Biochemist: The target is the RNA chaperone Hfq from Thermoanaerobaculum.

Target sequence: MENNQQKPSMDVQDSFLATLRREGKPVFVYLLTGKRLTGFIKRFDRYCLVVESHGQEHLVFKHAVASLCLARGEGEGGS

Starting antibody Fv: VH: EVQLVESGGGLVQPGGSLRLSCAASGFTSTYLPMHWVRQAPGKGLEWVASIKLVNRKTSYADSVKGRFTISADTSKNTAYLQMNSLRAEDTAVYYCARNDLYESDTGVVFHLAYWGQGTLVTVSS VL: DIQMTQSPSSLSASVGDRVTITCRASQSISSNYLAWYQQKPGKAPKLLIYSASNLQSGVPSRFSGSRSGTDFTLTISSLQPEDFATYYCQQSANGPRRTFGQGTKVELK

Predicted structure:
């Protein structure tokens, strides 16, 4: 019987986050508190995101996140 | 927190060349673009060039296109401005500037939030 | 290109005065692309107002920005001694290109 654990399929979360990190696109991170963090995904693991916002890195625990989406960029100088 | 430091300014004759550097610290990312903005003595601000560090896309003011080249070394968080065929009208303080992102109703916009203290380039005839 | 025309080029005012500076765009632009900068002699510019009307962090509430059509206005409600400086508007509607107004020097009367 083959080992089914060699390489599980990439989940949607990992694929989504990895693409945003690689491309350097700004994101909105909506927190369960109702606040929104705006910035760039720097690193992530199973439990956490590191988001750069205004020159500071924020450790964000995934269980406190409601959703995350691409923030549409305006102006070519910043995008 | 964020700090930009320009260097490489000086006195040069018309037709000469200089290379400016802008070292950035406090950024942990290569995503924010870097810009050069200049100010001739007693005059206003003039945008010169930009580089988007993610893809190294460059843009130039018409007054410098073909003579100036912006580049970056992302491993050193440093941008450069190679200035060739210098003219008297290129005499200015050259500022390095960098965007931050800001929220809008529909997404984000970028504005020049971070500035160095400038480096003087004098092109004397 | 989009031209930004500031008026006045200079003004003299006293501490406590209300100061108004206008910047007119040569064509309509979104407020999202308009910023105001303050510059003191020998110093780098400092961002004051982003997206036409929003205060940058640390900027006193006596500064405000507004828009009417192609006219953008910076207002200082009660001028303070530290506000004597040159003020620039700047647009970024052309992607990476930035266009600055020619500046308005605010001087002590």
């Amino acid at each position: 019987m083959e080992n089914n654990q060699q390489k599980p399929s990439m989940d949607v979360q990992d694929s989504f986050l990895a693409t945003l990190r690689r491309e350097g696109k700004p994101v909105f991170v909506y927190l369960l508190t109702g606040k929104r963090l705006t910035g760039f995904i720097k690193r992530f693991d199973r439990y956490c995101l590191v988001v750069e916002s205004h020159g500071q890195e924020h450790l964000v625990f995934k269980h406190a996140v409601a959703s995350l989406c691409l923030a549409r960029g305006e102006g070519e100088g910043g995008s | 927190e964020v700090q930009l430091v320009e260097s490489g300014g000086g006195l040069v004759q018309p037709g000469g060349s200089l290379r400016l550097s802008c070292a950035a610290s406090g950024f942990t990312s290569t995503y924010l673009p870097m810009h050069w903005v200049r100010q001739a003595p007693g005059k206003g601000l003039e945008w010169v060039a930009s580089i988007k560090l993610v893809n190294r896309k460059t843009s130039y003011a018409d007054s410098v296109k073909g003579r100036f080249t912006i580049s970056a070394d992302t491993s050193k968080n440093t941008a450069y401005l190679q200035m060739n065929s210098l003219r008297a009208e290129d005499t200015a303080v050259y500022y390095c500037a960098r965007n931050d992102l800001y929220e809008s109703d529909t997404g984000v916009v970028f504005h020049l939030a971070y500035w160095g203290q400038g480096t003087l380039v004098t092109v004397s005839s | 290109d989009i031209q930004m025309t500031q008026s006045p080029s200079s003004l003299s005012a006293s501490v406590g005065d209300r100061v108004t500076i206008t910047c007119r765009a040569s064509q309509s632009i979104s407020s999202n692309y308009l910023a105001w900068y303050q510059q003191k002699p020998g110093k780098a510019p400092k961002l004051l107002i982003y997206s036409a009307s929003n205060l940058q962090s640390g900027v006193p509430s006596r500064f405000s920005g507004s828009r009417s059509g192609t006219d953008f206005t910076l207002t200082i409600s009660s001028l303070q001694p530290e506000d004597f400086a040159t003020y620039y508007c700047q647009q970024s509607a052309n992607g990476p290109r930035r266009t600055f107004g020619q500046g308005t020097k605010v001087e002590l009367k």

All structures and binding changes here are computed predictions, not measurements.

Numbering sequentially along each chain, with antibody residues prefixed H: or L: and Hfq residues unprefixed, what does H:L101R/H:T106M/L:N32H/L:G95R do?

Structural biologist: H:L101 rests on T38 and F40, H:T106 and L:N32 hydrogen-bond to E74, and L:G95 grazes G75 through G77. The mutant is predicted to bind more weakly. It has no reliable pose, though a charge against hydrophobic F40 may contribute.

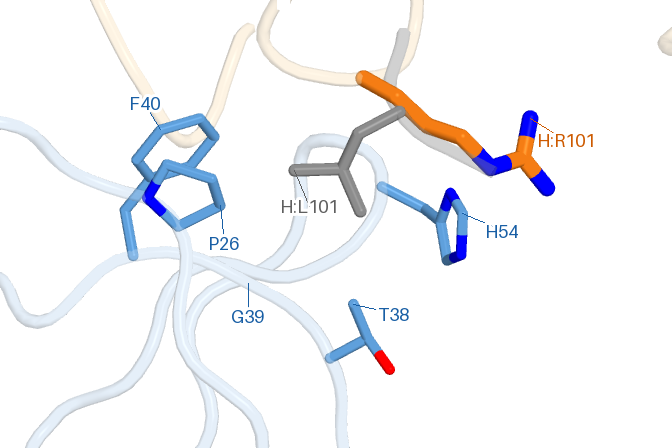
H:L101R overlaid on the parent pose near T38, F40 and H54, with the old side chain gray, the new one orange and Hfq residues blue. In every panel, a dashed line is a polar contact in that particular model; the text counts only contacts that most of the models share.

Biochemist: What about H:T28I/H:G107D/H:F110L?

Structural biologist: H:T28 makes a backbone hydrogen bond to K42 and contacts E57. H:G107 brushes F28 and R72, and H:F110 brushes G73 and E74. The combination is computed to be unfavorable. Without a dependable structure, the cause is unclear.

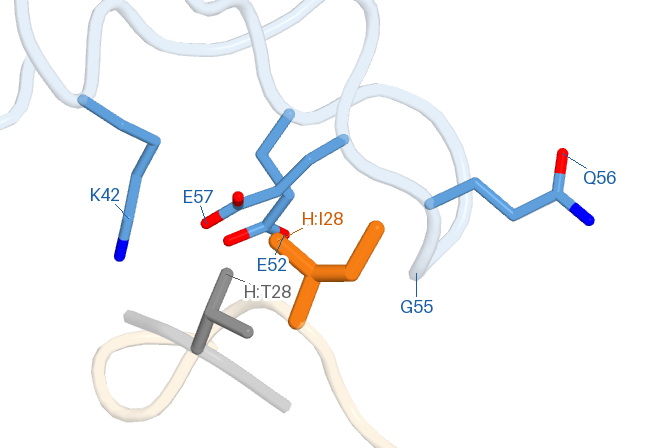
H:T28I overlaid on the parent pose near K42, E52 and E57.

Biochemist: And H:S29N/H:K57N/H:S104L/H:Y114G?

Structural biologist: H:K57 has no stable contact, and the others have faint ones: H:S29 with K42 and E52, H:S104 with E74, and H:Y114 with H54 and G55. This mutant is predicted to bind more weakly. No clear pose emerges, and such marginal contacts don't explain the loss.

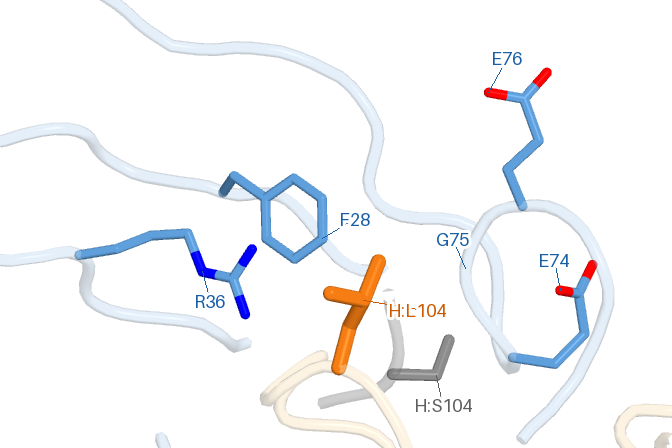
H:S104L with Hfq's F28, R36 and E74.

Biochemist: How does H:K57R/H:T106Q/L:N94Q fare?

Structural biologist: Only H:T106 has a steady partner, through its hydrogen bond to E74. The mutant is predicted to bind more tightly and becomes the parent sequence. H:R57, H:Q106 and L:Q94 merely skim S79, R72 and G75, respectively, but the antibody repositions. H:Y31 now contacts K42 and hydrogen-bonds to the I41 backbone, and H:K52 bonds to the G24 backbone. Hydrogen bonds from H:T28 to K42, H:D100 to H54 and H:V108 to E74 disappear. The benefit may come from the overall fit.

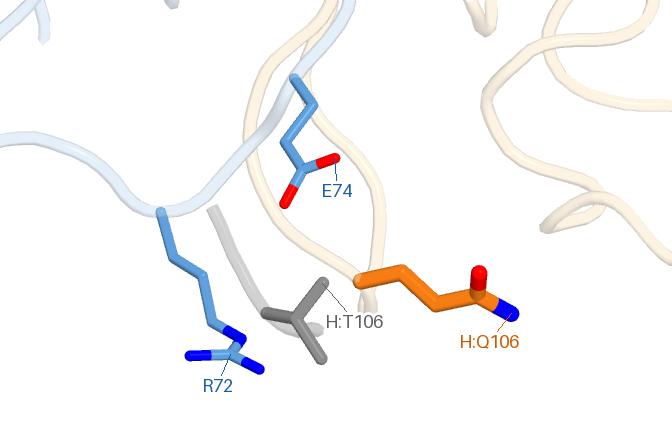
H:T106Q with Hfq's R72 and E74.

Biochemist: What happens with H:S29T/H:L32V/H:E103D/L:P96I?

Structural biologist: H:S29 hydrogen-bonds to E52, H:L32 lies against F40, and L:P96 grazes G75 and E76. H:E103 forms a salt bridge with R36 and hydrogen bonds with T38 and H54. The set is computed to be strongly unfavorable. No trustworthy pose results, but the shorter aspartate and valine may fail to reach their partners.

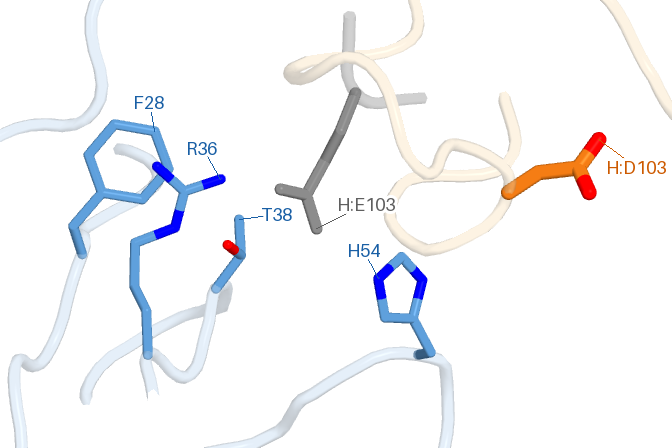
H:E103D overlaid on the parent pose near R36, T38 and H54.

Biochemist: And H:S29R alone?

Structural biologist: It replaces the serine bonded to E52, and the mutant is predicted to bind much more weakly. Its placement is uncertain. Arginine could pair with glutamate in principle, so the site probably lacks room for it.

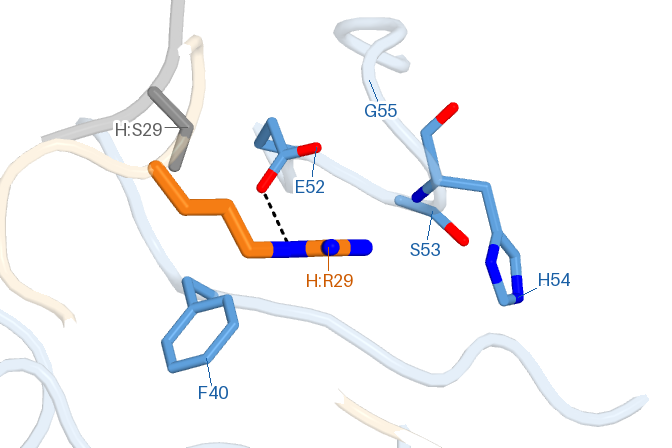
H:S29R with Hfq's F40, E52 and H54.

Biochemist: What does H:N99T/H:G107S/L:Y33W do?

Structural biologist: H:N99 lightly touches E76, as H:G107 does R72, while L:Y33 leans on E74 and hydrogen-bonds to its backbone. These mutations are computed to be unfavorable. The pose is unresolved, though losing the tyrosine hydroxyl could cost that bond.

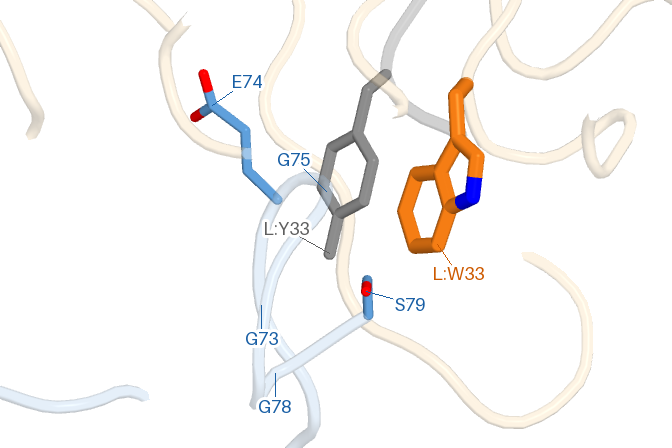
L:Y33W with Hfq's G73, E74 and G75.

Biochemist: How about L:N32H by itself?

Structural biologist: L:N32 has no lasting contact in this parent sequence. The mutant is predicted to bind more weakly. Histidine finds no partner either, and although H:F27 gains contact with G55 and H:L101 with T38, neither explains the decline.

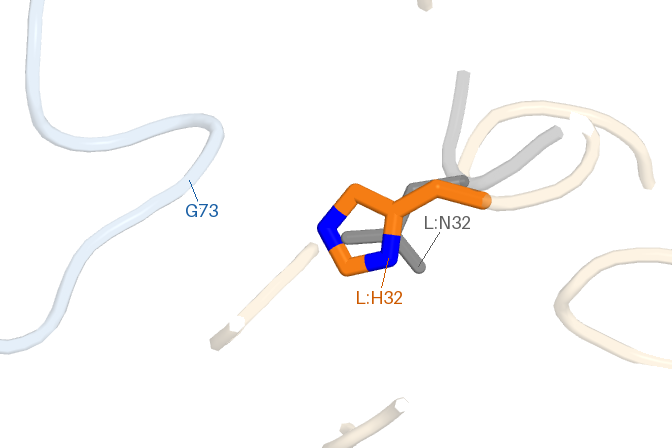
L:N32H with Hfq's G73.

Biochemist: What about H:Y31F/H:L32F/H:R56G/H:N99D?

Structural biologist: H:Y31 sits against G24, F40 and K42 and bonds to the I41 backbone. H:L32 contacts F40, H:N99 brushes E76, and H:R56 has no steady partner. The combination is computed to be favorable and becomes the parent sequence. H:F31 loses the hydrogen bond but keeps the packing and adds E52, H:F32 stays on F40, and H:F27 picks up E52 and G55. Neither H:G56 nor H:D99 engages Hfq consistently. Aromatic packing around F40 plausibly helps, but no single mutation can be credited.

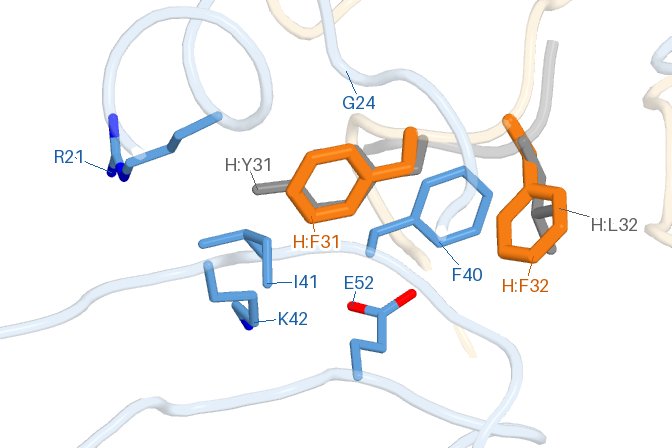
H:Y31F/H:L32F with Hfq's G24, F40, I41, K42 and E52.

Biochemist: And L:N32H on this background?

Structural biologist: L:N32 now grazes G73. Predicted binding is essentially unchanged, so the parent sequence stays. Histidine only skims E74, and its effect seems to depend on context, with no benefit in either background.

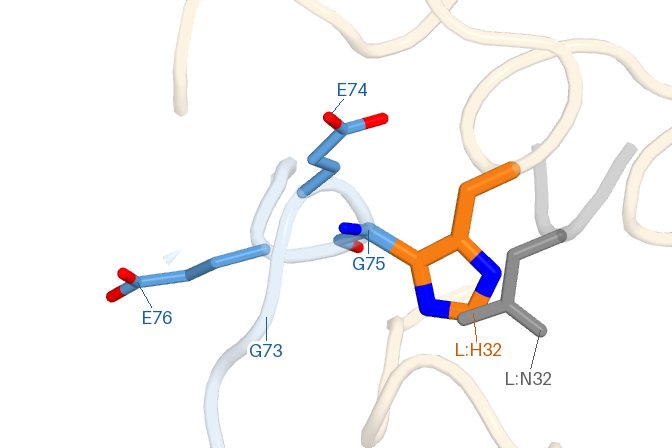
L:N32H with Hfq's G73 through E76.

Biochemist: What comes of H:Q106E/H:V108S/L:Y33V?

Structural biologist: H:V108 nestles against P26, F28 and A71, sharing a backbone hydrogen bond with R72. H:Q106 brushes R72, and L:Y33 lies along G73 through G75. The mutant is predicted to bind far more weakly. It yields no convincing pose, but polar serine probably suits the hydrophobic patch poorly, and valine would cover less surface than tyrosine.

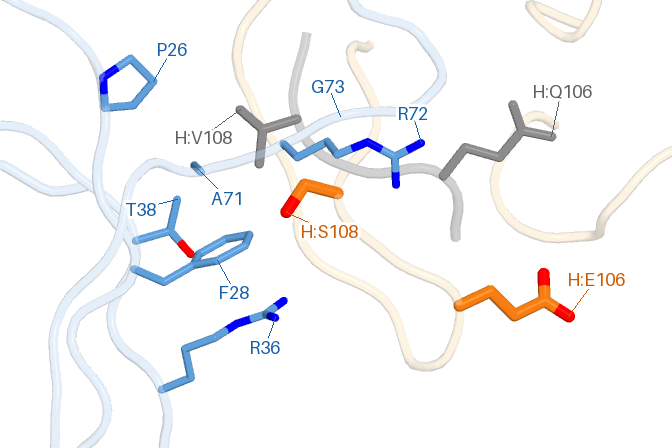
H:V108S/H:Q106E with Hfq's P26, F28, A71 and R72.

Biochemist: And H:K52Q/H:F110E/L:N32Y/L:Y33R?

Structural biologist: H:K52 hydrogen-bonds to the E23 and G24 backbones, H:F110 rests on F40, L:N32 grazes G73, and L:Y33 covers G73 through G75. This set is computed to be very unfavorable. The geometry is uncertain, but exchanging two aromatic contacts for charged groups could be costly.

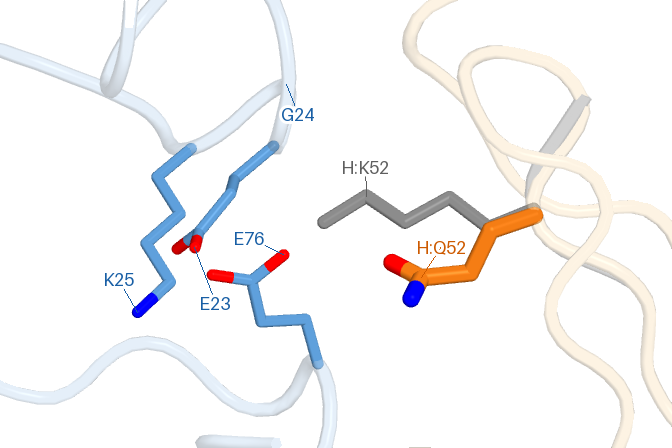
H:K52Q overlaid on the parent pose near E23, G24 and K25.

Biochemist: How does H:L101A/H:F110L/L:S92G fare?

Structural biologist: H:L101 contacts P26 and F40, H:F110 also meets F40, and L:S92 skims G75. The antibody is predicted to bind much more weakly. It cannot be placed reliably, though shrinking two side chains beside F40 may leave a gap, even with both still hydrophobic.

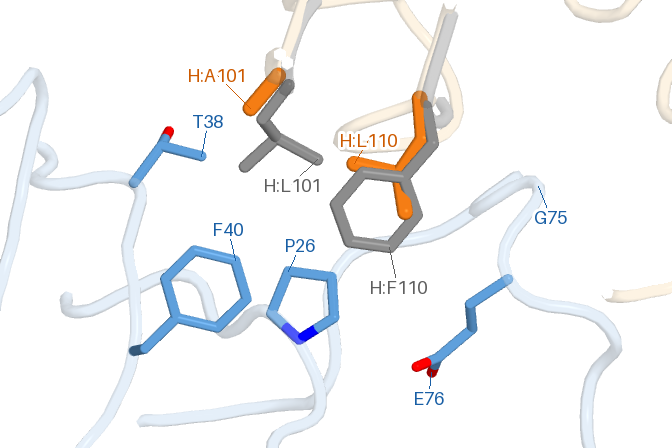
H:L101A/H:F110L overlaid on the parent pose near P26, T38 and F40.

Biochemist: What does H:D105N do?

Structural biologist: H:D105 makes no persistent contact with Hfq. The mutation is computed to be unfavorable. Asparagine makes none either, so the contacts offer no explanation.

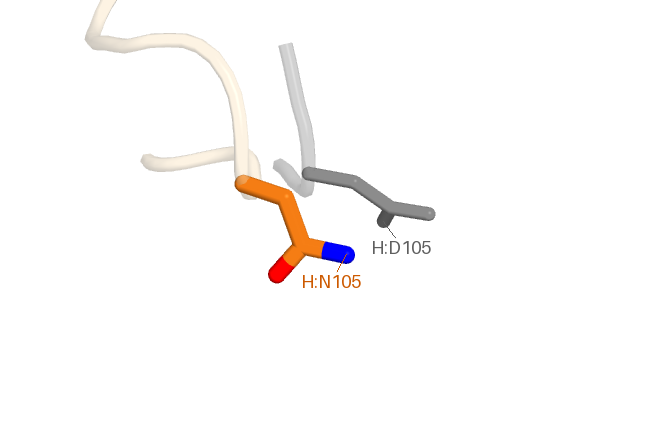
H:D105N, with no Hfq residue close enough to draw.

Biochemist: And H:P33R?

Structural biologist: H:P33, in CDR-H1, has no stable partner on Hfq. With arginine there, the antibody is predicted to bind more tightly, and this becomes the parent sequence. H:R33 just reaches E76, H:F110 gains contact with P26, and H:K52 loses its bond to E23. A positive charge near the acidic tail may help, as might freeing the loop from proline.

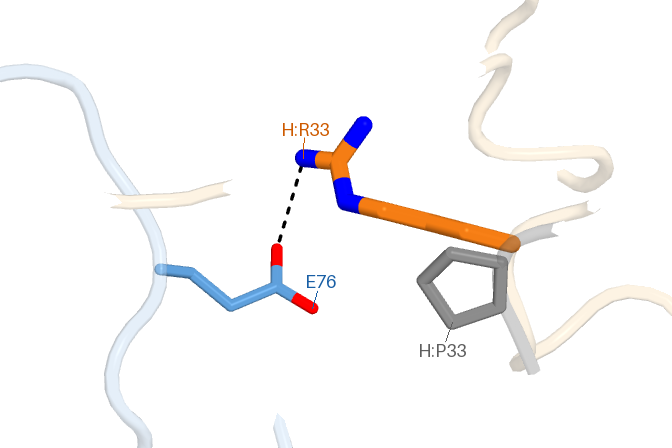
H:P33R with Hfq's E76.

Biochemist: What about H:R33Y/H:V108H/L:P96Q?

Structural biologist: H:R33 brushes E76, H:V108 occupies the patch of P26, F28 and A71 while bonding to the R72 backbone, and L:P96 has no steady contact. The trio is computed to be strongly unfavorable. No firm pose emerges, but histidine may be too bulky and polar for the valine's site.

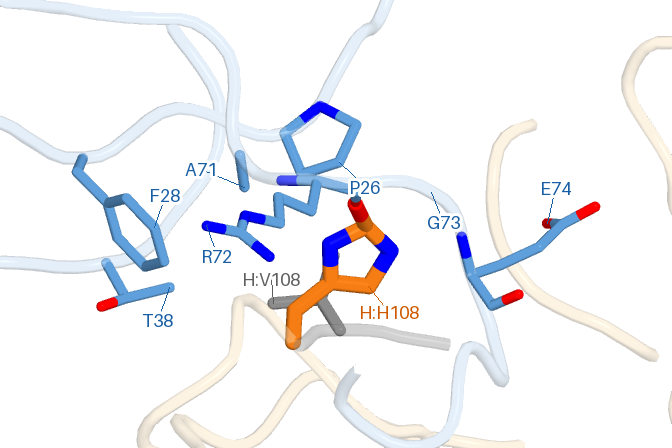
H:V108H with Hfq's P26, F28, A71 and R72.

Biochemist: What happens with H:F31R?

Structural biologist: H:F31 fits against G24, F40, I41, K42 and E52. This mutant is predicted to bind far more weakly. Arginine retains F40 and K42 and hydrogen-bonds to the I41 backbone, but loses G24 and E52. Elsewhere, E74 gains a salt bridge with H:R33 and contact with H:F110. These additions apparently cannot replace the ring's packing, and nearby K42 may repel arginine.

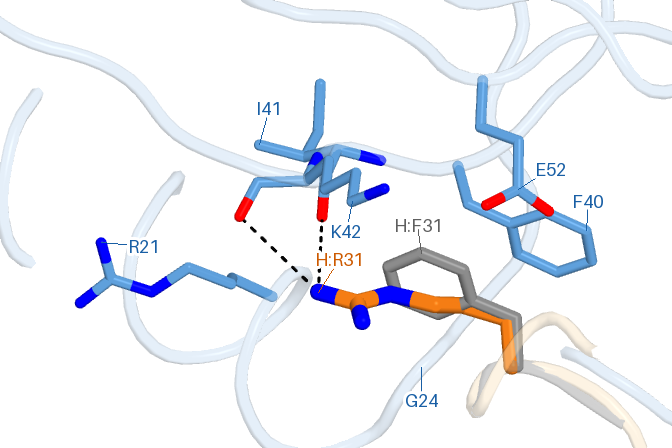
H:F31R with Hfq's G24, F40, I41, K42 and E52.

Biochemist: And H:T30I?

Structural biologist: H:T30 has no consistent contact. The mutation is computed to be roughly neutral and is not kept. Isoleucine only grazes R21, probably too lightly to matter.

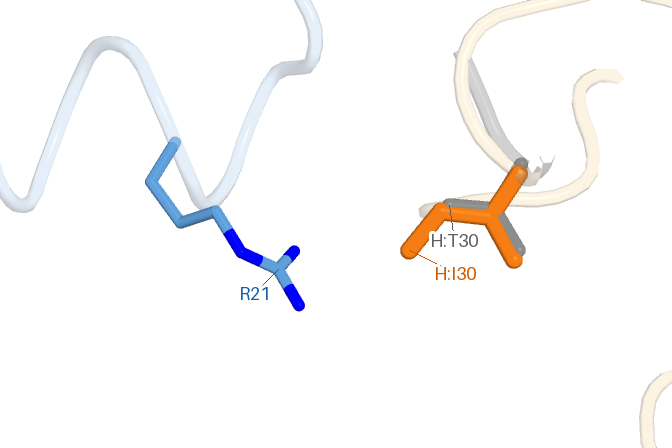
H:T30I with Hfq's R21.

Biochemist: Which design is best overall?

Structural biologist: The one carrying H:Y31F/H:L32F/H:P33R/H:R56G/H:K57R/H:N99D/H:T106Q/L:N94Q. It is predicted to bind far more tightly than the starting antibody, with moderate confidence in the modelled interface.

Its sequence: VH: EVQLVESGGGLVQPGGSLRLSCAASGFTSTFFRMHWVRQAPGKGLEWVASIKLVNGRTSYADSVKGRFTISADTSKNTAYLQMNSLRAEDTAVYYCARDDLYESDQGVVFHLAYWGQGTLVTVSS VL: DIQMTQSPSSLSASVGDRVTITCRASQSISSNYLAWYQQKPGKAPKLLIYSASNLQSGVPSRFSGSRSGTDFTLTISSLQPEDFATYYCQQSAQGPRRTFGQGTKVELK

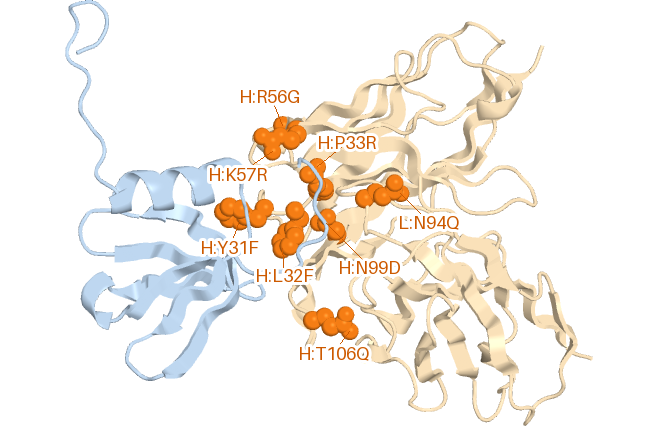
The final complex, with Hfq pale blue, the antibody pale orange and side chains that differ from the start as orange spheres.

Biochemist: What does this target want from a binder?

Structural biologist: The predictions favor hydrophobic cover around F40, supplied by H:F31, H:F32, H:L101 and H:F110, with compact H:V108 against P26, F28 and A71. Around that core, they favor keeping small, polar H:S29 at E52, long, acidic H:E103 at R36 and T38, and H:K52 as a hydrogen-bond donor to the G24 backbone. H:R33 is preferred to proline near the acidic tail.

The clearest things to avoid, because single mutations isolate them, are arginine in place of H:S29 or H:F31 and, less severely, asparagine in place of H:D105. Shrinking the hydrophobic residues, making them polar or shortening H:E103 also looks unfavorable in the predictions, although that evidence comes from combined mutations.